A tyrosine on a strand of the target, an alpha/beta hydrolase from Actinomycetes, marks the site considered here. Beside that strand runs a helix that ends in a pair of aspartates, close to the end of the chain. A helical minibinder of 76 residues was modelled against this surface. The structures and binding effects described below, however reasonable they look, were computed and never measured.

Target sequence: MSERHVVIAPGGRYGPSAPLLFYPGEAAERRGAVVHPIDWEYPLDTPADRRVPWVHERVAPVLDEAGPGALVVGKSLGTLSAPLAADRELPAVWLTPLLTEAPCVEGLRRATAPFLLVGGTADKLWVGDLARELTPYVLEIEGADHGMFLPGPLSESAAVLGQVVAAVETFLDDVVWP

Starting binder sequence: MAEELIARMGNDEDASKLIEELKERVKSASLEEKEELKAAVAKLIKFASRNGFSKEIARKLWELFTSLISAISKEQ

Modelled complex:
């Protein structure tokens, strides 16, 4: 029997236990996946030309362990894994992806497996038109920032999390593991 | 509902027309009907994925699905 695997590539200051990553991991686990969370401490003084190697050195071994066909779930910094996912033909969920960063976009452009992009229109790193060019699978939340928070009552931000989870579950059920 | 809609998917052109009809239906749908439509559209996404529909149809179905998520959330 083929096992399902998910590798969680976190943000620079957004760990795998934070809600935007925890819930996709839980959604996958409820669908029988083994979840491989990466938990790291990103050095804030990392030179720009060292960010991609820094991420790849830490994500690649976990992808090796998870094996072919693993799903990658990345958040912010973790979306610099897109070249790895593309080269390994892995499906992905990219949360608040770095769509202003050439290495991220280059990886997304050459991907052959399906991927979901989730972002907010108030996130300066989100480029909505580009996201829609890259994949049919897009969730864009009007007014959400890089944390996927809305201004105003916190309960409305909690509802955004619900929308993200609904999109992830549908992507898993209908696209990744049909 | 989903089985009836699947039967209407046909080719890309038929699917495109169906999706436009569903978008209009959503505008006047009750919350309960929106929930039923959301579930049905999820099944159309699966059907399209398995039956070789174009990326354009996939994009349209997904946009409809996410608009339903948003609309339902705003009413709750």
């Amino acid at each position: 029997m083929s096992e399902r695997h998910v590798v969680i590539a976190p943000g620079g200051r957004y760990g795998p236990s934070a809600p935007l990553l925890f819930y996709p991991g839980e959604a996958a686990e409820r669908r029988g996946a083994v979840v491989h969370p990466i938990d790291w401490e990103y050095p804030l003084d990392t030179p720009a030309d060292r960010r991609v190697p820094w991420v790849h050195e830490r994500v690649a071994p976990v992808l090796d362990e998870a094996g072919p066909g693993a799903l990658v779930v990345g958040k912010s910094l973790g979306t610099l894994s897109a070249p790895l996912a593309a080269d390994r033909e892995l499906p992905a969920v990219w949360l608040t992806p770095l769509l202003t960063e050439a290495p991220c976009v280059e990886g997304l452009r050459r991907a052959t497996a399906p991927f979901l992009l989730v972002g907010g229109t108030a996130d300066k790193l989100w480029v909505g038109d580009l996201a829609r060019e890259l994949t049919p699978y897009v969730l864009e939340i009007e007014g959400a920032d890089h944390g996927m928070f809305l201004p105003g009552p916190l309960s409305e931000s909690a509802a955004v999390l619900g929308q993200v989870v609904a999109a992830v579950e549908t992507f898993l059920d209908d696209v990744v593991w049909p | 509902m989903a089985e009836e809609l699947i039967a209407r998917m046909g080719n890309d052109e038929d699917a495109s027309k169906l999706i436009e009809e569903l978008k209009e239906r959503v505008k006047s749908a009750s919350l309960e009907e929106k929930e039923e439509l959301k579930a049905a559209v999820a099944k159309l996404i699966k059907f399209a994925s398995r039956n070789g529909f174009s990326k354009e149809i996939a994009r349209k179905l997904w946009e409809l699905f996410t608009s339903l998520i948003s609309a339902i959330s705003k009413e709750q």

In the starting model, the binder's fourth helix made most of the contacts, from the target's Pro136 past Tyr137 to Gln163, while its third helix reached the target's Asp174. Each mutant was made from the current lead, the best design up to that point, and compared with it.

The first mutant changed alanine 58 to threonine, threonine 66 to aspartate and isoleucine 69 to methionine, all in the fourth helix. The original residues lay against the target's Pro136, Leu139, and Gln163 with Ala166, respectively. The predicted effect was strongly negative, and the complex could no longer be modelled with confidence. A charge beside Leu139 may have been costly, but the three substitutions could not be judged separately.

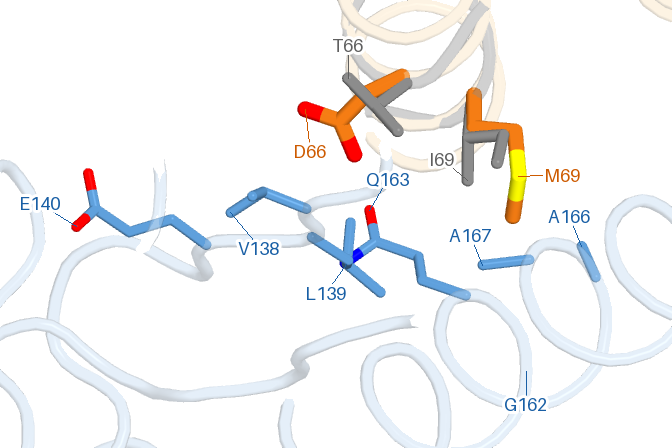
Isoleucine 69 to methionine and threonine 66 to aspartate, overlaid on the earlier pose near Leu139, Gln163 and Ala166, with old side chains gray, new ones orange and target residues blue. Only one of the repeated predictions is pictured each time, with dashes for its possible hydrogen bonds; a bond that most other predictions lack is treated as absent in the text.

In the third helix, changing alanine 42 to serine altered a residue that only grazed the target's Thr170 and Asp174. This was predicted to strengthen binding, and the mutant became the current lead. Ser42 formed a hydrogen bond to Asp174, and the binder's Ile45 came to rest against the same aspartate. A small hydroxyl probably suited the spot because it gave the acidic residue a partner with little added bulk.

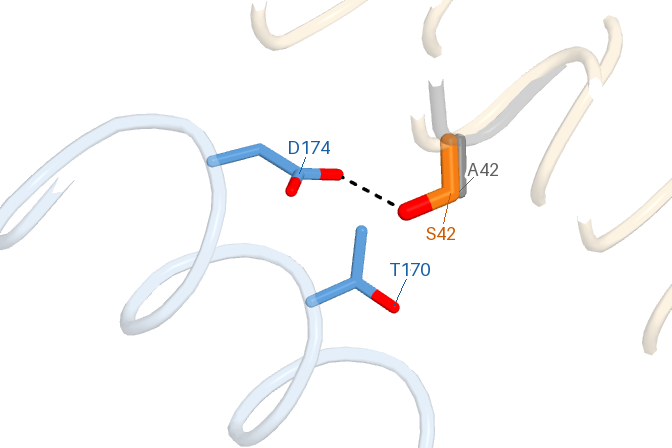
Alanine 42 to serine, beside the target's Thr170 and Asp174.

The next mutant combined alanine 58 to valine, phenylalanine 65 to arginine and serine 70 to glycine. Ala58 had touched the target's Pro136 and Phe65 its Thr170, while Ser70 just brushed Gln163. Binding was predicted to weaken greatly, and no reliable arrangement of the two chains emerged. Crowding at Pro136, a charge in place of a ring, or the tendency of glycine to loosen helices could each have contributed.

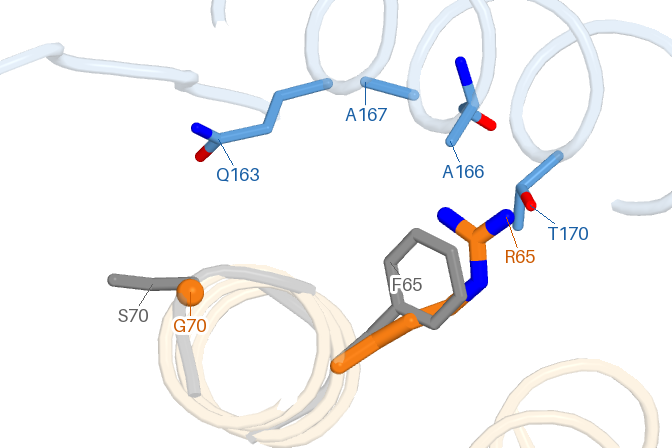
Phenylalanine 65 to arginine and serine 70 to glycine, overlaid on the earlier pose near Gln163, Ala166, Ala167 and Thr170.

Changing serine 49 to threonine added a methyl group to a third-helix residue in faint contact with the target's Asp174 and Val175. The predicted effect was large and positive, so the substitution was carried forward. Thr49 made a hydrogen bond to the backbone of Asp174 and lay against Pro178, and the binder's Ala58 gained contact with Tyr137. The branch likely supplied nonpolar surface while holding the hydroxyl toward the end of the target helix, where backbone carbonyls often lack partners.

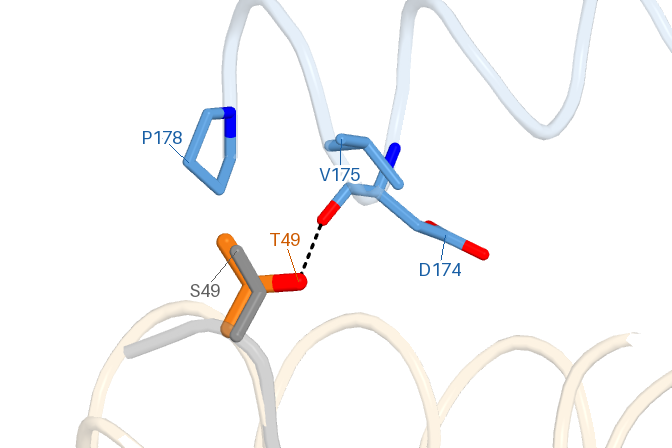
Serine 49 to threonine, with the target's Asp174, Val175 and Pro178.

Tryptophan 62 to phenylalanine, phenylalanine 65 to tryptophan and serine 73 to asparagine were then made together. Trp62 had spanned the target's Leu116, Tyr137, Ala167, Thr170 and Phe171 and hydrogen-bonded to the backbone of Val138. Phe65 had rested on Thr170, and Ser73 had hydrogen-bonded to Gln163. The combination was predicted to strengthen binding, and all three substitutions entered the current lead.

Phe62 now sat against Leu116, Tyr137 and Val138, while Trp65 covered Ala166, Ala167 and Thr170. Asn73 still touched Gln163, but both hydrogen bonds were gone, and the binder's Ile69 lost Ala166. The rings may have divided the strand and helix surfaces more comfortably, although no single substitution could be credited.

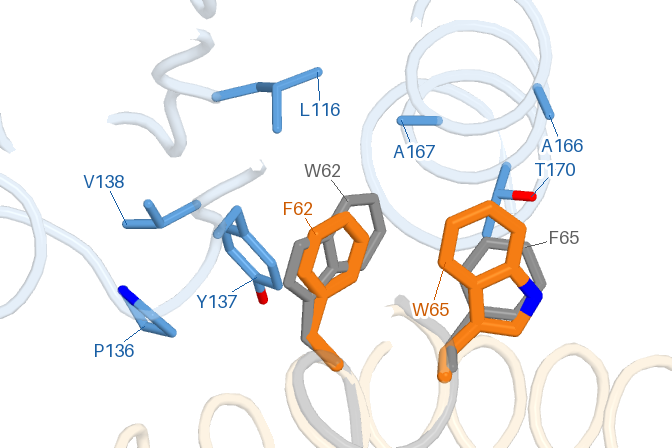
Tryptophan 62 to phenylalanine and phenylalanine 65 to tryptophan, among the target's Leu116, Tyr137, Val138, Ala166, Ala167 and Thr170.

Another mutant changed serine 70 to isoleucine, where the serine had only skimmed the target's Gln163. The predicted effect was neutral, and the serine was kept. Ile70 made glancing contact with Glu140 and Gln163, polar neighbours that apparently offered a hydrophobic side chain little to gain.

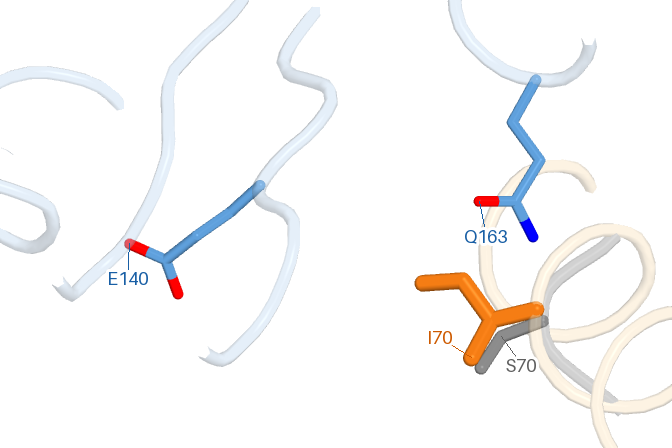
Serine 70 to isoleucine, near the target's Glu140 and Gln163.

Lysine 46 to methionine, arginine 50 to tyrosine and phenylalanine 62 to isoleucine involved both contacting helices. Lys46 had lain against the target's Asp174 and Pro178, Arg50 against Pro178, and Phe62 against Leu116, Tyr137 and Val138. A severe weakening of binding was predicted, and the mutant could not be placed reliably. It had lost two positive charges near the acidic end of the target helix as well as the ring at 62, and either loss might have mattered.

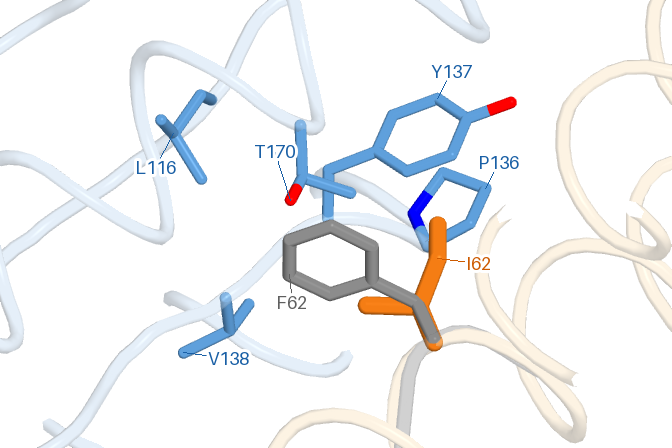
Phenylalanine 62 to isoleucine, overlaid on the earlier pose near Leu116, Tyr137 and Val138.

A single substitution, phenylalanine 62 to leucine, followed at the residue that met the target's Leu116, Tyr137 and Val138. Its predicted effect was strongly negative, with no dependable model of the complex. Hydrophobicity alone therefore seemed insufficient here. Both tryptophan and phenylalanine had supported a bound arrangement, suggesting that this patch needed the reach and flat face of an aromatic ring.

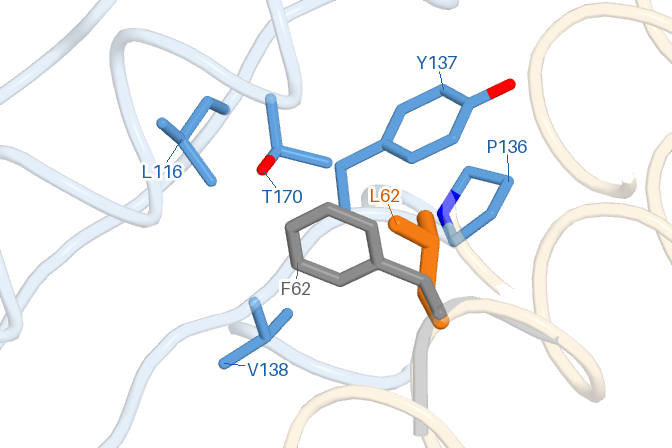
Phenylalanine 62 to leucine, overlaid on the earlier pose beside Leu116, Pro136, Tyr137 and Val138.

Serine 42 to alanine was next joined with phenylalanine 62 to asparagine and tryptophan 65 to methionine. The serine had hydrogen-bonded to the target's Asp174, the phenylalanine had met Leu116, Tyr137 and Val138, and the tryptophan had covered Ala166, Ala167 and Thr170. This mutant was predicted to bind far more weakly, and its position on the target was uncertain. Removing a helpful hydroxyl and both rings at once offered several likely causes, none of them isolated.

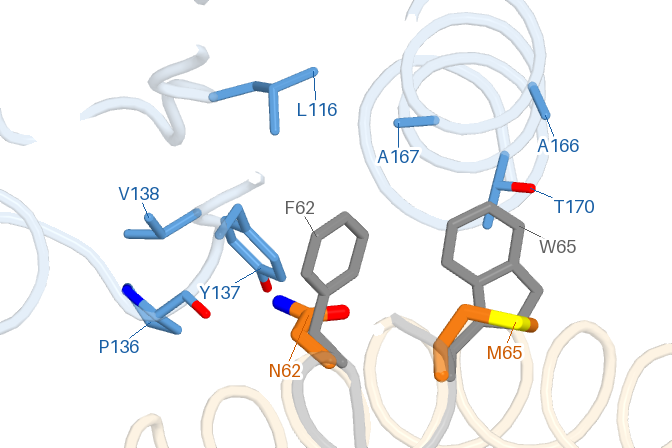
Phenylalanine 62 to asparagine and tryptophan 65 to methionine, overlaid on the earlier pose near Leu116, Tyr137, Ala167 and Thr170.

Changing valine 26 to alanine shortened a second-helix residue that had no persistent contact with the target. Predicted binding was essentially unchanged, and the current lead stood. The alanine also stayed clear of the target, and the fold evidently tolerated it in the model.

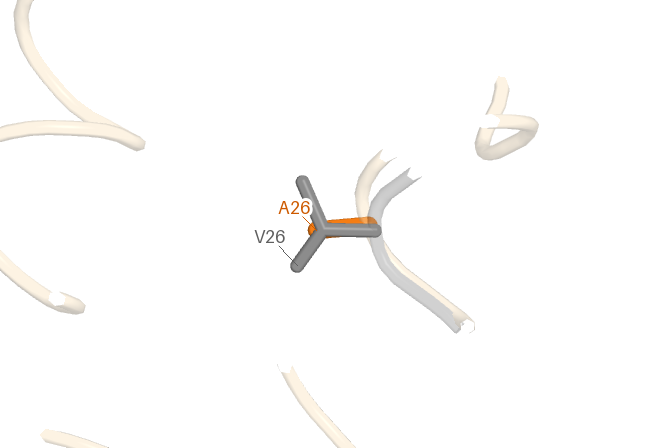
Valine 26 to alanine, with no target residue near enough to be drawn.

With serine 42 to glycine, the side chain that hydrogen-bonded to the target's Asp174 was removed. The predicted effect was negative, and the serine stayed. Gly42 hardly reached the aspartate. Since alanine had also fared worse than serine, the hydroxyl was the likely source of the advantage, though glycine may have loosened the helix too.

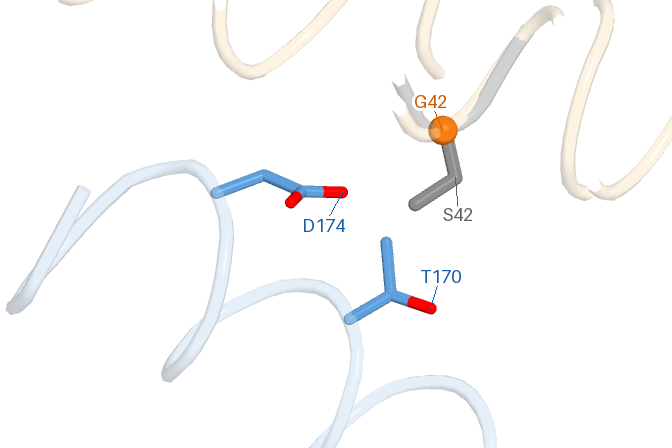
Serine 42 to glycine, next to the target's Thr170 and Asp174.

Changing tryptophan 65 to phenylalanine restored the original ring at a position covering the target's Ala166, Ala167 and Thr170. The predicted effect was negligible, and the tryptophan remained. Phe65 touched only Thr170, but the binder's Ile69 regained Ala166, perhaps in compensation. The earlier gain from three joint substitutions thus did not appear to depend on the larger ring at 65.

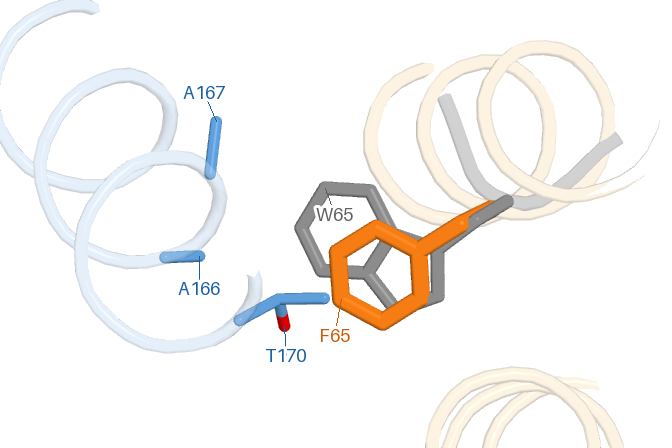
Tryptophan 65 to phenylalanine, facing the target's Ala166, Ala167 and Thr170.

In the third helix, arginine 50 to tryptophan replaced a residue that leaned on the target's Pro178. The substitution was predicted to weaken binding sharply. Trp50 kept the proline contact and formed a hydrogen bond to the backbone of Asp174, but the binder's Thr49 lost both its own bond to that backbone and its contact with Pro178. The bulky ring seemed to have displaced a better-placed neighbour, and the lost charge may have added to the cost.

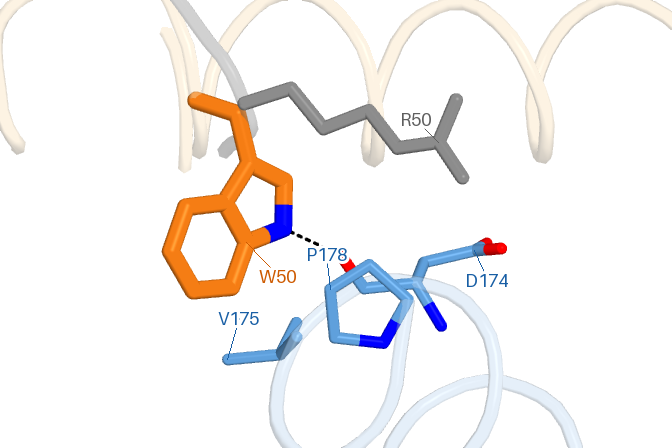
Arginine 50 to tryptophan, with the target's Asp174, Val175 and Pro178.

One helical turn away, lysine 46 to phenylalanine changed a side chain lying along the target's Asp174 and Pro178. The predicted effect was large and negative. Phe46 touched the same residues, so the contacts did not explain the result. Plausibly, the lysine's charge complemented Asp173 and Asp174, which a nonpolar ring could not do.

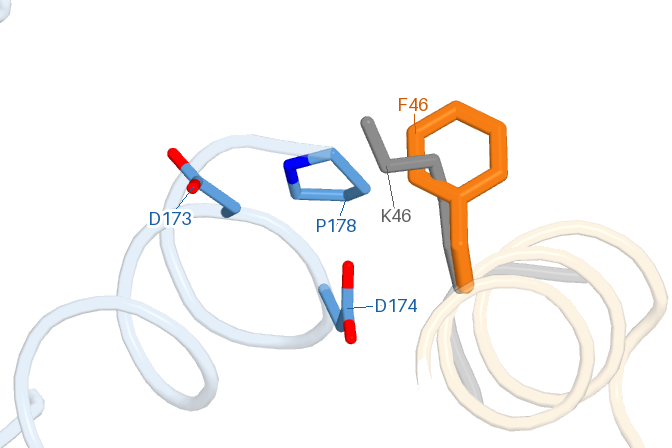
Lysine 46 to phenylalanine, near the target's Asp173, Asp174 and Pro178.

Changing threonine 49 to isoleucine kept the branched shape of a residue that hydrogen-bonded to the backbone of the target's Asp174 and touched Val175 and Pro178. Much weaker binding was predicted. Ile49 retained only the contact with Val175. As serine had also been far less favorable, the position appeared to need both the hydroxyl and the methyl group of threonine.

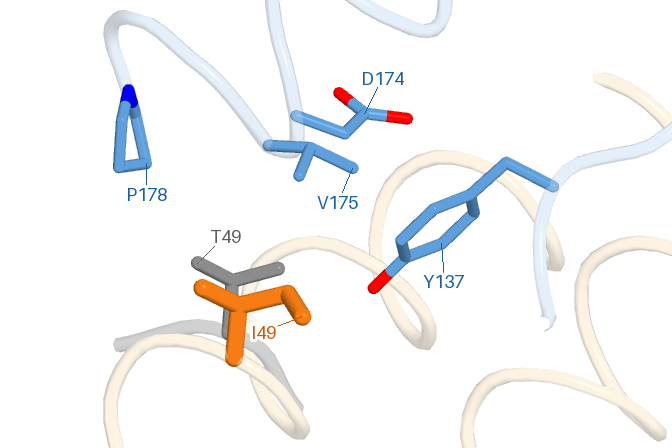
Threonine 49 to isoleucine, among the target's Tyr137, Asp174, Val175 and Pro178.

Arginine 50 to lysine exchanged one basic residue for another at the contact with the target's Pro178. It was predicted neither to strengthen nor to weaken binding appreciably, and the arginine was retained. Lys50 rested on the same proline. Unlike tryptophan, either flexible, positively charged side chain seemed to suit this edge of the site.

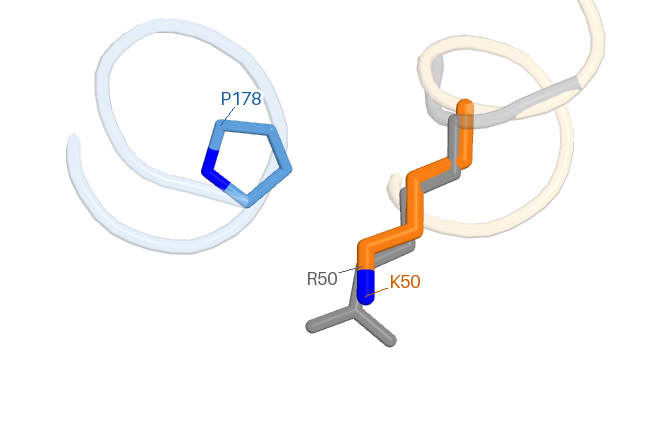
Arginine 50 to lysine, beside the target's Pro178.

A further mutant carried alanine 58 to isoleucine, arginine 59 to alanine and phenylalanine 62 to leucine. Ala58 had touched the target's Pro136 and Tyr137, Arg59 had lain on Pro136 and hydrogen-bonded to the backbone of Arg132, and Phe62 had met Leu116, Tyr137 and Val138. The predicted effect was strongly negative, and no trustworthy complex was obtained. Leucine at 62 had done as much alone, so little could be learned about the other two substitutions.

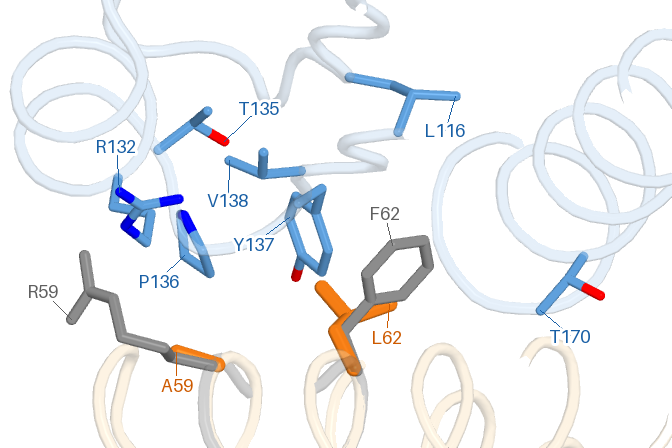
Phenylalanine 62 to leucine and arginine 59 to alanine, overlaid on the earlier pose near Leu116, Arg132, Pro136 and Tyr137.

The best design overall carried alanine 42 to serine, serine 49 to threonine, tryptophan 62 to phenylalanine, phenylalanine 65 to tryptophan and serine 73 to asparagine. Its interface was modelled with confidence, and it was predicted to bind far more strongly than the starting design.

Final binder sequence: MAEELIARMGNDEDASKLIEELKERVKSASLEEKEELKAAVSKLIKFATRNGFSKEIARKLFELWTSLISAINKEQ

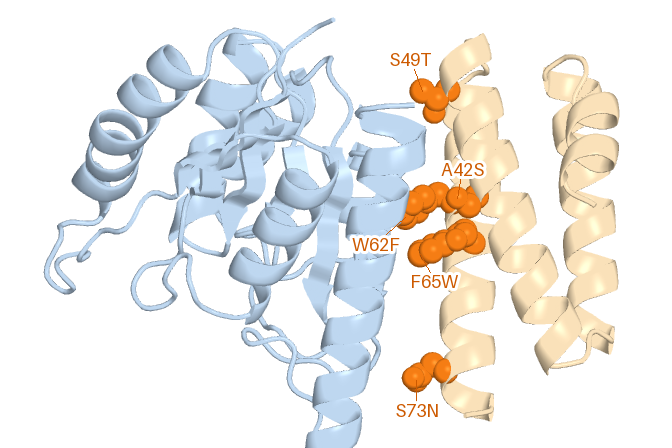
The whole final complex, with the target pale blue, the binder pale orange and the side chains that differ from the start as orange spheres.

Taken together, the predictions favored a binder with two complementary surfaces. On the third helix, they favored small hydroxyl-bearing residues directed at the target's Asp174: serine at 42, and threonine at 49, where it also met Val175 and Pro178. Beside these they favored flexible basic residues, lysine at 46 and arginine or lysine at 50. Aromatic rings at 46 or 50, glycine at 42 and isoleucine at 49 were best avoided.

On the fourth helix, the predictions favored an aromatic ring at 62 against the target's Leu116, Tyr137 and Val138, where leucine was no substitute, and accepted either phenylalanine or tryptophan at 65 over Thr170. The binder's Lys55, Ala58 and Arg59 around Pro136, Thr66 on Leu139, and Ile69 and Asn73 on Gln163 completed the modelled interface, though none was tested alone. Every mutant with a larger residue at 58 fared poorly, but each carried other substitutions, so keeping that position small was only a cautious inference.